Designing a minibinder for a Dabb family protein

The target is a Dabb family protein from Bacteroidota, or possibly one domain of it. Its site combines a helical surface with neighbouring strands and loops.

Target sequence: MSKRILIVILCILSYSCSTTTKPETPVQTPKLQHVVLIQYKDSVTSEEFKAIAQGAQTLKEIEGVHNLQYTTNVSPEGLNKGYTHSLTLYFENETDRDEVYLPHPIHQAFVKLFVPFTSDVLVYDYWEE

Starting binder, 63 residues: MMTPEEAYEYLERLYSEGKEEELEAILAQMDLEELRELYRIAIRRGNGALAMIFIIFIAGKLV

Modelled complex:
């Protein structure tokens, strides 16, 4: 009786061992982080800032856009160089940025909305490890 | 086909004639280096309106 139970367990373990002796997944694919730092003209009003912020939120509707945040710079050290706002998000890959996000009608509309209010824009993309 | 200066002058004419849809359709087909060259020309010639339009299309490829 115990030998039959041992054989069944051994077959299950050998099947499980063949699946567990190899790494199932490689290291996760690095995400492409998209960081936009924004300096606005001094003439921009509270109402215009609210409209820009609402426009920035529409970018969440674009396929491949992840973790969209449009926020103010809260650095305490006075080293912001006039970049008072940021837009940040990430992509799974360059294709999602280059062929989906950048040409997307929602993104093009946002660029038309906010760029005229800016005095400078810095774009810094990097691969998160 | 066109030099950057010839392309600029054609686009400037479209803008002055109020043909903004045609202007934008042309810019949408341009690559980043073509748009940057147009921007440099607009700056050199003091055309702030066209410079703003070109920087919007440049930002559309980067931001």
């Amino acid at each position: 009786m115990s030998k039959r139970i041992l054989i069944v367990i051994l077959c299950i373990l050998s099947y499980s061992c063949s699946t567990t002796t190899k790494p199932e997944t490689p290291v996760q694919t690095p995400k492409l982080q998209h960081v936009v730092l924004i300096q606005y003209k001094d003439s921009v009003t509270s109402e215009e800032f609210k409209a820009i912020a609402q426009g920035a939120q529409t970018l969440k509707e674009i396929e491949g856009v992840h973790n969209l945040q449009y926020t103010t710079n809260v650095s305490p050290e006075g080293l912001n160089k006039g970049y008072t706002h940021s837009l940040t998000l990430y992509f799974e890959n360059e294709t999602d940025r280059d062929e989906v996000y950048l040409p997307h009608p929602i993104h093009q509309a946002f660029v038309k909305l906010f760029v005229p209010f800016t005095s400078d824009v810095l774009v810094y993309d990097y691969w998160e490890e | 086909m066109m030099t950057p200066e010839e392309a600029y002058e054609y686009l400037e004419r479209l803008y002055s004639e109020g043909k903004e849809e045609e202007l934008e359709a042309i810019l949408a087909q341009m690559d980043l280096e073509e748009l940057r060259e147009l921007y440099r020309i607009a700056i050199r010639r003091g055309n702030g309106a066209l410079a703003m339009i070109f920087i919007i299309f440049i930002a559309g490829k980067l931001v």

At the start, binder Glu24 in helix 2 forms a salt bridge with target Lys112. The binder's helix 4 lies along target Gln108, Lys112, Val115 and Pro116, and its terminal Val63 meets target His34, Val36, Tyr101 and Phe114.

All structures and binding outcomes here are computed predictions, and none comes from an assay. Each round makes substitutions in the template, meaning the best binder so far, which is replaced only when a variant scores above it.

1. Problem: Binder Glu24 pairs with target Lys112, Ala59 grazes target His107, Val111 and Val115, and Val63 rests against target Val36 and Phe114. How do E24W, A59W and V63Q fare together? Solution: The variant scores far below the template, and no reliable pose emerges. Lost charge pairing, crowding by tryptophan or a polar group on a nonpolar patch could each be responsible.

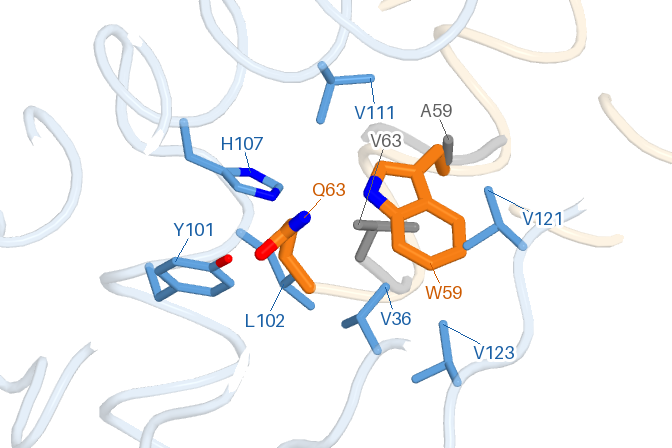
V63Q and A59W are overlaid on the template's pose near target Val36, Tyr101 and Val111, with old side chains gray, new ones orange and target residues blue. The close-ups each come from a single predicted structure, whose polar contacts are dashed; the text counts only contacts that most of the models share.

2. Problem: In binder helix 4, Met52 contacts target Pro116, the Gly60 backbone hydrogen-bonds to target Gln108, and Leu62 brushes target His34, Leu102 and Val123. What follows from M52H, G60L and L62K? Solution: This design scores far below the template and cannot be placed with confidence. Making two nonpolar positions polar may hurt, as may bulk at position 60, but the effects cannot be separated.

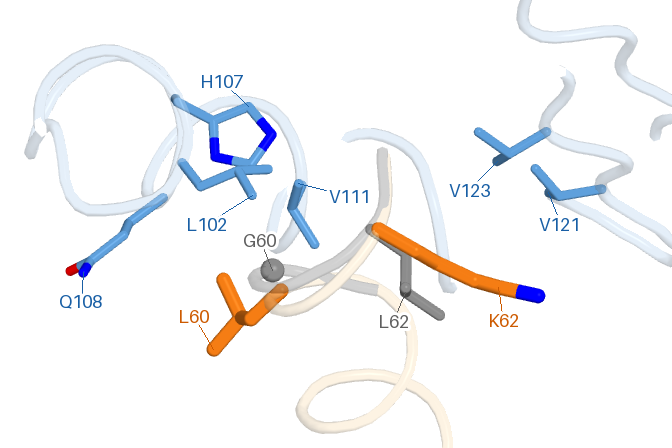
G60L and L62K are shown with target Leu102, Gln108, Val111 and Val123.

3. Problem: Phe57, in binder helix 4, has no consistent target contact. What does F57M do? Solution: It scores about level with the template and is not kept. Methionine finds no steady partner either, which probably explains why this nonpolar exchange matters little.

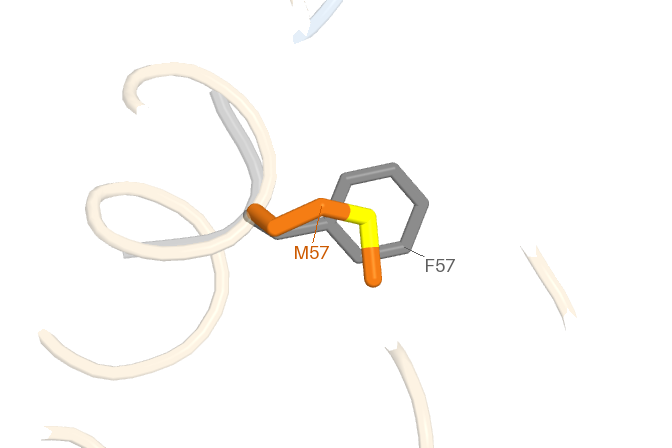
F57M is shown with no target residue close enough to draw.

4. Problem: Binder Glu24 forms the salt bridge with target Lys112. What happens when E24D shortens it by one carbon? Solution: The two designs score about the same, so glutamate stays. Aspartate only just reaches Lys112, suggesting that a nearby negative charge suffices or that the bridge contributes little.

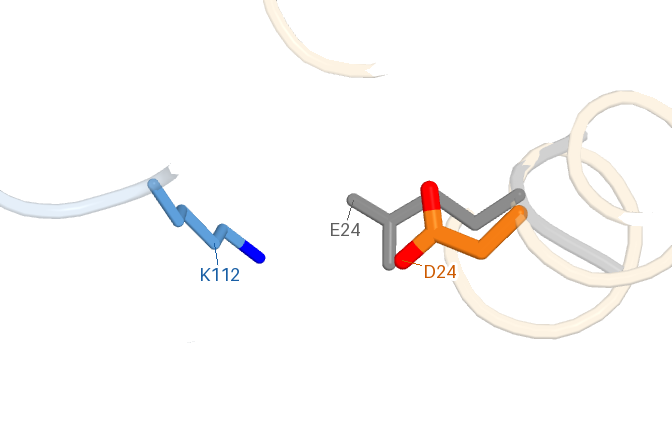
E24D is shown beside target Lys112.

5. Problem: Binder Glu24 pairs with target Lys112, while binder Lys61 and Leu62 both skim target Leu102. How does the combination E24P, K61A and L62I perform? Solution: It scores far below the template, with no dependable pose. Proline removes a charge and could disrupt helix 2, although this round does not isolate it.

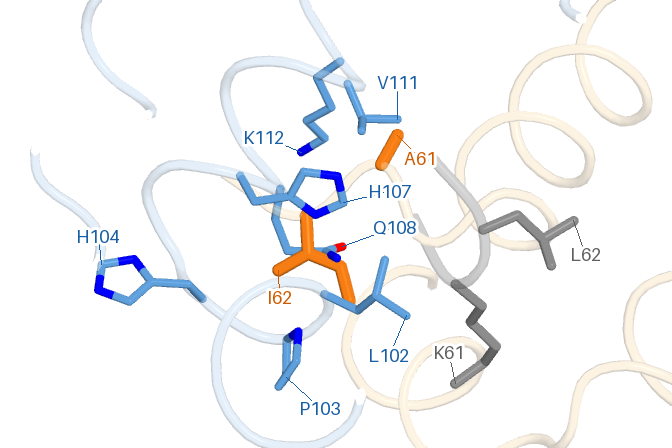
L62I and K61A are overlaid on the template's pose near target Leu102, His107 and Gln108.

6. Problem: Ile55, in binder helix 4, makes slight contact with target Val115. What is the effect of I55R? Solution: The variant scores above the template and replaces it. Arg55 lies against Val115 and hydrogen-bonds to both the backbone and side chain of target Thr118, while binder Ile56 gains contact with target Pro116. Arginine likely suits this spot because its long stem covers nonpolar surface while its tip reaches polar atoms.

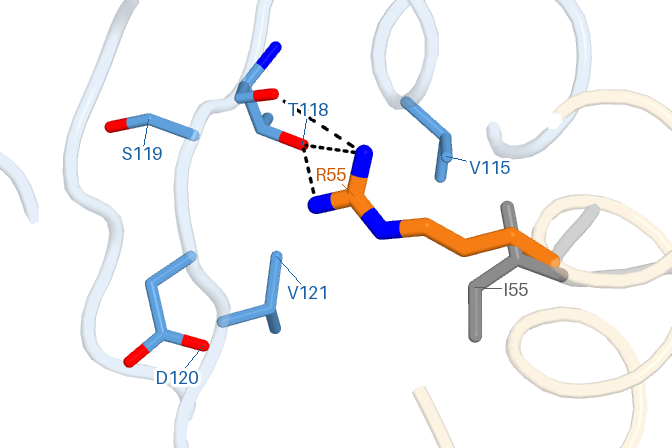
I55R is shown with target Val115, Thr118 and Asp120.

7. Problem: Ala28, in binder helix 2, has no steady partner on the target. How does A28L fare? Solution: It scores on a par with the template, which stays. In a shifted pose, Leu28 meets target Val115 and Pro116, binder Glu24 trades target Lys112 for Lys41, and binder Arg55 pairs with target Asp120. Binder Met52 and Arg55 lose packing, so gains and losses may cancel.

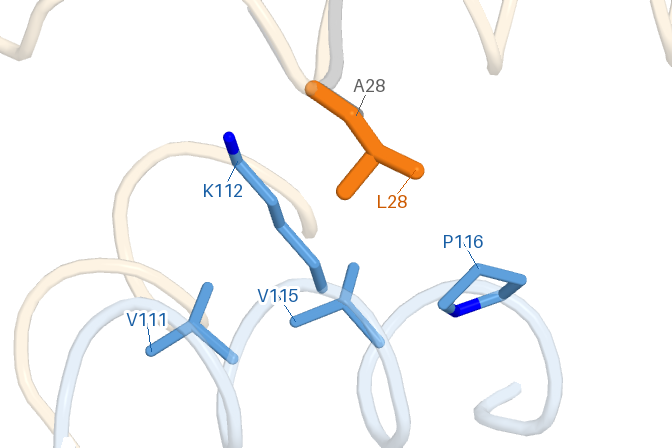
A28L is shown near target Val115 and Pro116, with the old binder overlaid on the new pose.

8. Problem: Binder Met52 covers target Val115 and Pro116, Arg55 engages target Val115 and Thr118, and Ala59 grazes the target's helical surface. What do M52W, R55T and A59M produce? Solution: The result scores far below the template. Met59 reaches target Val115 and Val121, but Trp52 keeps only Pro116 and Thr55 has no stable contact. Losing arginine's hydrogen bonds is one plausible cause among the three changes.

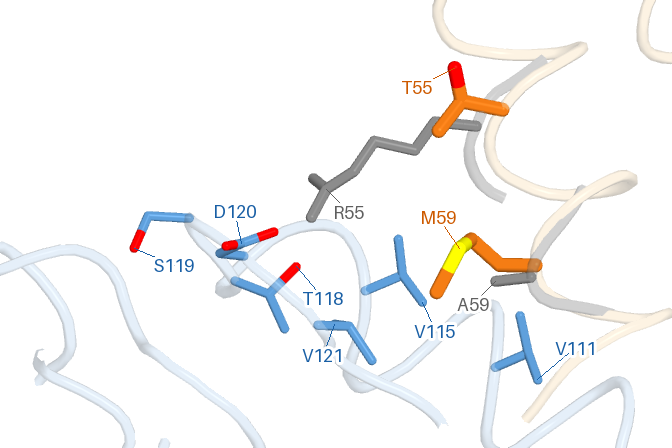
R55T and A59M are shown with target Val115, Thr118 and Val121.

9. Problem: The binder's last residue, Val63, hydrogen-bonds through its backbone to target His34 and Tyr101 and nestles against target Val36 and Phe114. What does V63R do? Solution: This single substitution scores far below the template and leaves the pose uncertain. A long, charged side chain probably fits poorly on that nonpolar patch and may dislodge the backbone bonds too.

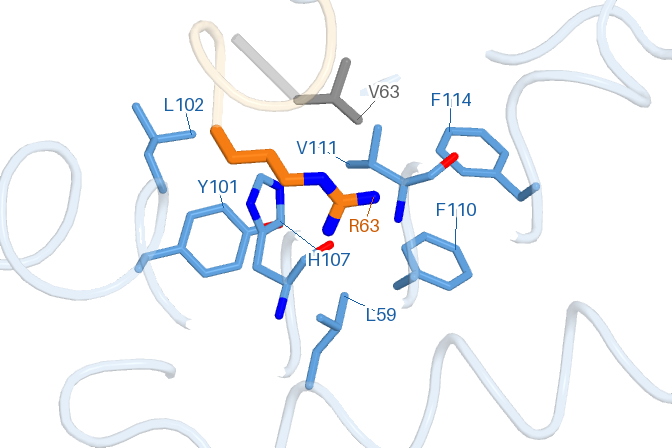
V63R is overlaid on the template's pose near target Tyr101, Phe110 and Phe114.

10. Problem: Binder Lys19, in a loop, and Gln29, in helix 2, lack steady target contacts, while Arg55 engages target Val115 and Thr118. How do K19R, Q29R and R55K fare? Solution: Together they score below the template. Lys55 retains Val115 but loses both hydrogen bonds to Thr118, and neither new arginine engages the target. Although not isolated, the change at 55 suggests that positive charge cannot stand in for arginine's branched hydrogen-bonding tip.

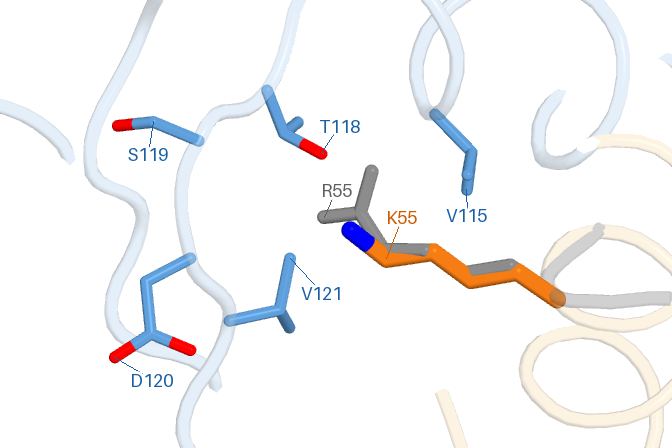
R55K is shown with target Val115, Thr118 and Asp120.

11. Problem: Binder Met52 lies across target Val115 and Pro116. What happens with M52H alone? Solution: The design scores below the template. His52 hydrogen-bonds to the backbone of target Ser119 and contacts target Asp120, but the pose moves, and binder Arg55 loses target Val115 and its bond to the Thr118 backbone. The more polar ring appears to favor a different, less productive placement.

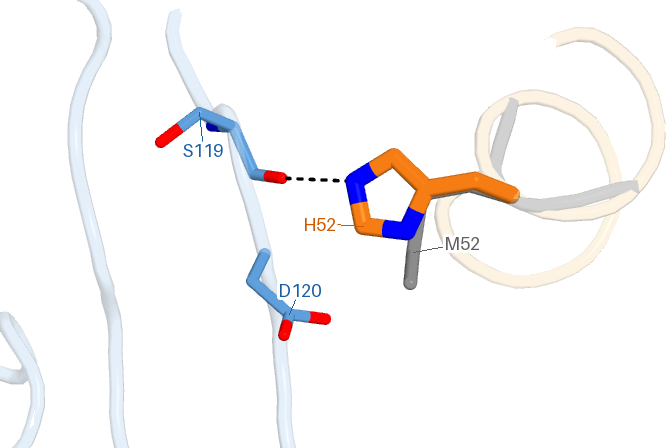
M52H is shown near target Ser119 and Asp120, with the old binder overlaid on the new pose.

12. Problem: Ala59, in binder helix 4, lightly touches target His107, Val111 and Val115. What comes of A59L? Solution: Scoring above the template, this variant takes its place, carrying Arg55 and Leu59 forward. Leucine packs against target Val115 and Val121, probably filling a nonpolar gap between helix and strand that alanine leaves open. Methionine makes the same contacts in round 8, hinting that the trouble there lies with the other substitutions.

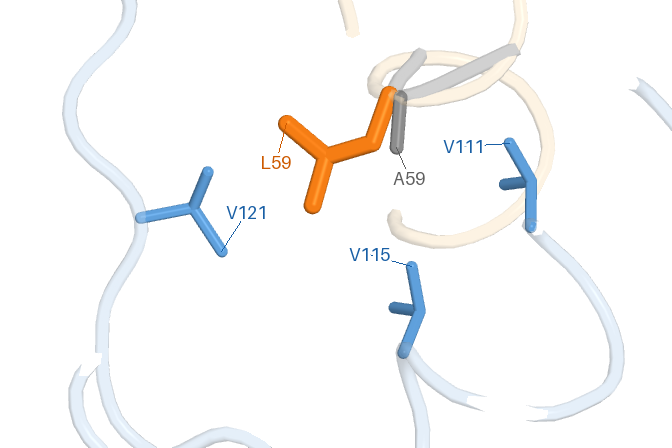
A59L is shown with target Val111, Val115 and Val121.

13. Problem: Leu62, at the end of binder helix 4, brushes target His34, Leu102 and Val123. How does L62D perform? Solution: It scores far below the template, and no trustworthy pose is found. Leucine's light contacts hardly explain so large a drop. A charge beside nonpolar target residues may be costly, or aspartate may weaken the helix end.

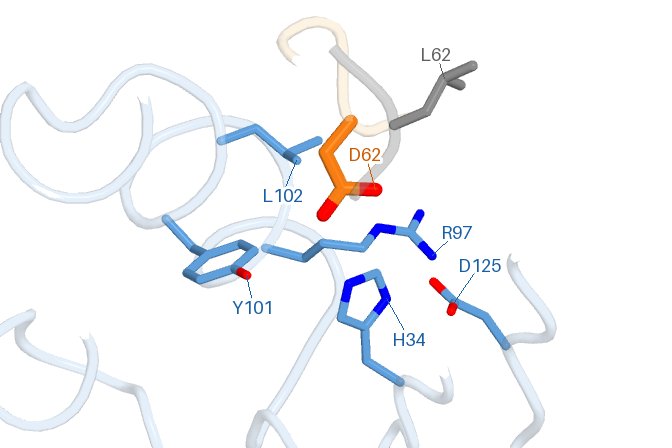
L62D is overlaid on the template's pose near target His34, Leu102 and Asp125.

14. Problem: Binder Leu62 still has those light contacts with target His34, Leu102 and Val123. How does L62I perform? Solution: It scores roughly even with the template, so leucine remains. Isoleucine settles against Val123. Set beside the aspartate result, this suggests that nonpolar character matters more here than exact branching.

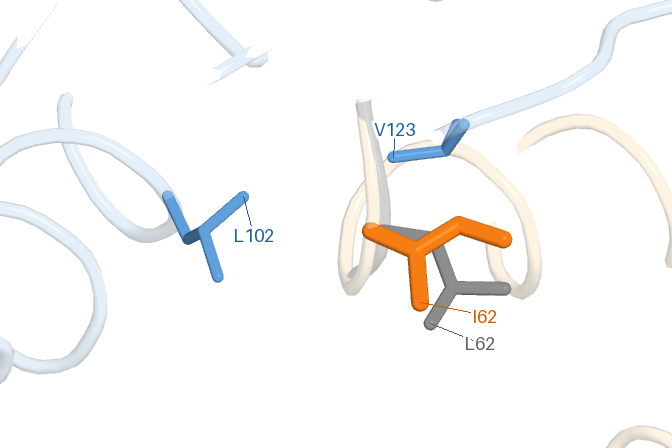
L62I is shown with target Leu102 and Val123.

15. Problem: Binder Met52 contacts target Val115 and Pro116. What is the effect of M52F? Solution: The variant scores below the template. Phe52 keeps only Pro116, and binder Arg55 also loses its packing with Val115. Since histidine falls short too, a flexible chain seems to fit here better than a rigid ring, whether polar or nonpolar.

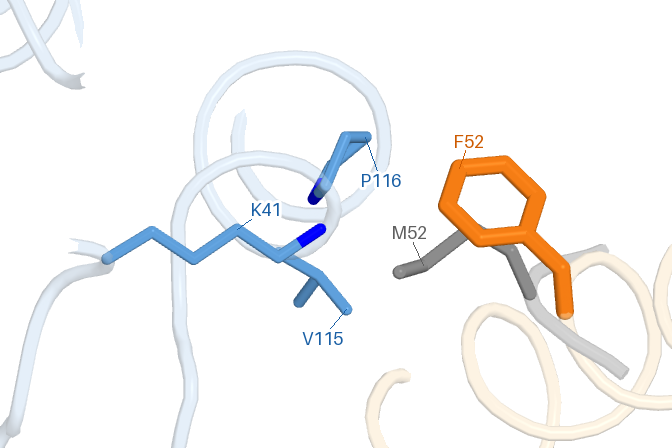
M52F is shown with target Lys41, Val115 and Pro116.

16. Problem: Binder Glu24 pairs with target Lys112, Ala28 has no steady contact, and the Gly60 backbone hydrogen-bonds to target Gln108. What follows from E24D, A28L and G60I? Solution: The combination scores above the template, and all three substitutions are carried forward. Asp24 keeps the salt bridge, Leu28 grazes Gln108, and Ile60 exchanges the hydrogen bond for packing against target Gln108 and Val111. That added nonpolar contact is a plausible reason, since E24D and A28L each change little on earlier templates, but G60I is not tested alone.

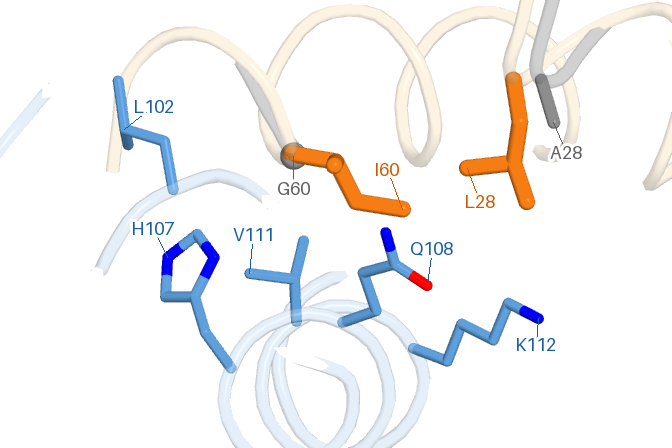
G60I and A28L are shown with target Gln108, Val111 and Lys112.

17. Problem: Gln29, in binder helix 2, makes no lasting target contact. What does Q29K do? Solution: It scores much like the template and is not adopted. Lysine finds no partner either, which may explain the indifference. Binder Leu59 loses contact with target Val121 at no evident cost.

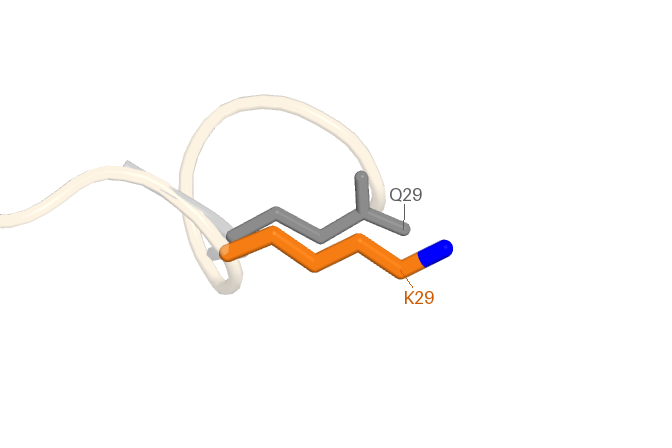
Q29K is shown with no target residue within drawing range.

18. Problem: Lys61, in binder helix 4, skims target Leu102. How does K61L fare? Solution: The variant scores about level with the template, which is retained. Leucine touches Leu102 just as lightly, so this position probably lies too near the edge for nonpolar character to help.

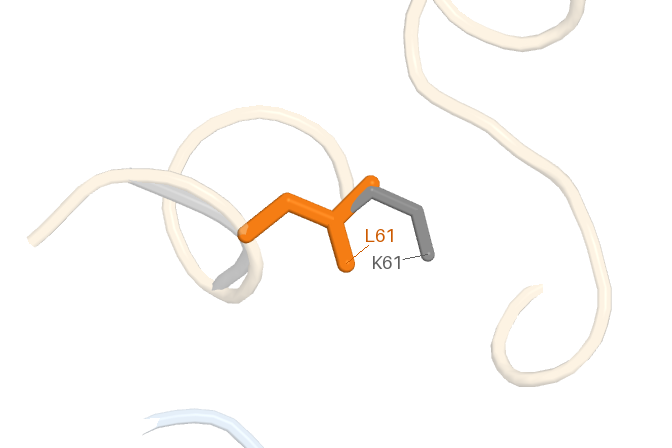
K61L is shown with no target residue near enough to include.

The best design is the template from round 16, which carries E24D, A28L, I55R, A59L and G60I. It scores far above the starting binder, and its interface is predicted with confidence.

Final sequence: MMTPEEAYEYLERLYSEGKEEELDAILLQMDLEELRELYRIAIRRGNGALAMIFRIFILIKLV

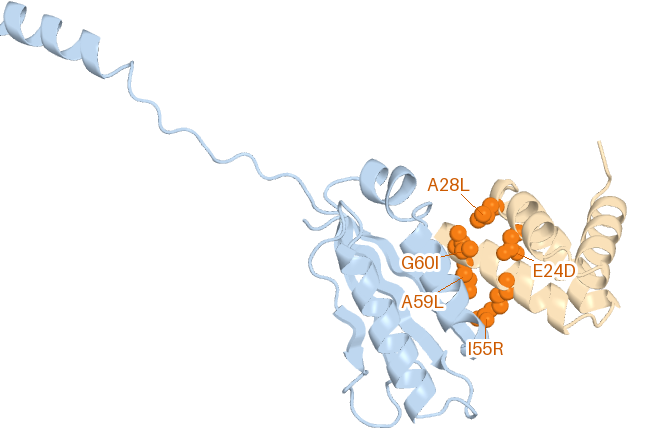
The final complex shows the target in pale blue and the binder in pale orange, with side chains that differ from the start as orange spheres.

For this target, the predictions favor a binder helix with an aliphatic face. Binder Met52 covers target Pro116, Ile56 spans target Lys112, Val115 and Pro116, Leu59 reaches target Val115 and Val121, and Ile60 meets target Gln108 and Val111. They also favor arginine at binder position 55, which in the final design hydrogen-bonds to target Thr118 and the Val115 backbone. Binder Val63 completes the interface, with its side chain against target Val36 and Phe114 and its backbone bonded to target His34 and Tyr101.

Either acidic residue at binder position 24 can pair with target Lys112, and either leucine or isoleucine serves at 62, while the single substitutions at 29, 57 and 61 make little difference. Predicted binding suffers with rings at binder position 52, and suffers greatly with aspartate at 62 or arginine at 63. Replacing binder Arg55 also looks best avoided, although that evidence comes partly from combined substitutions.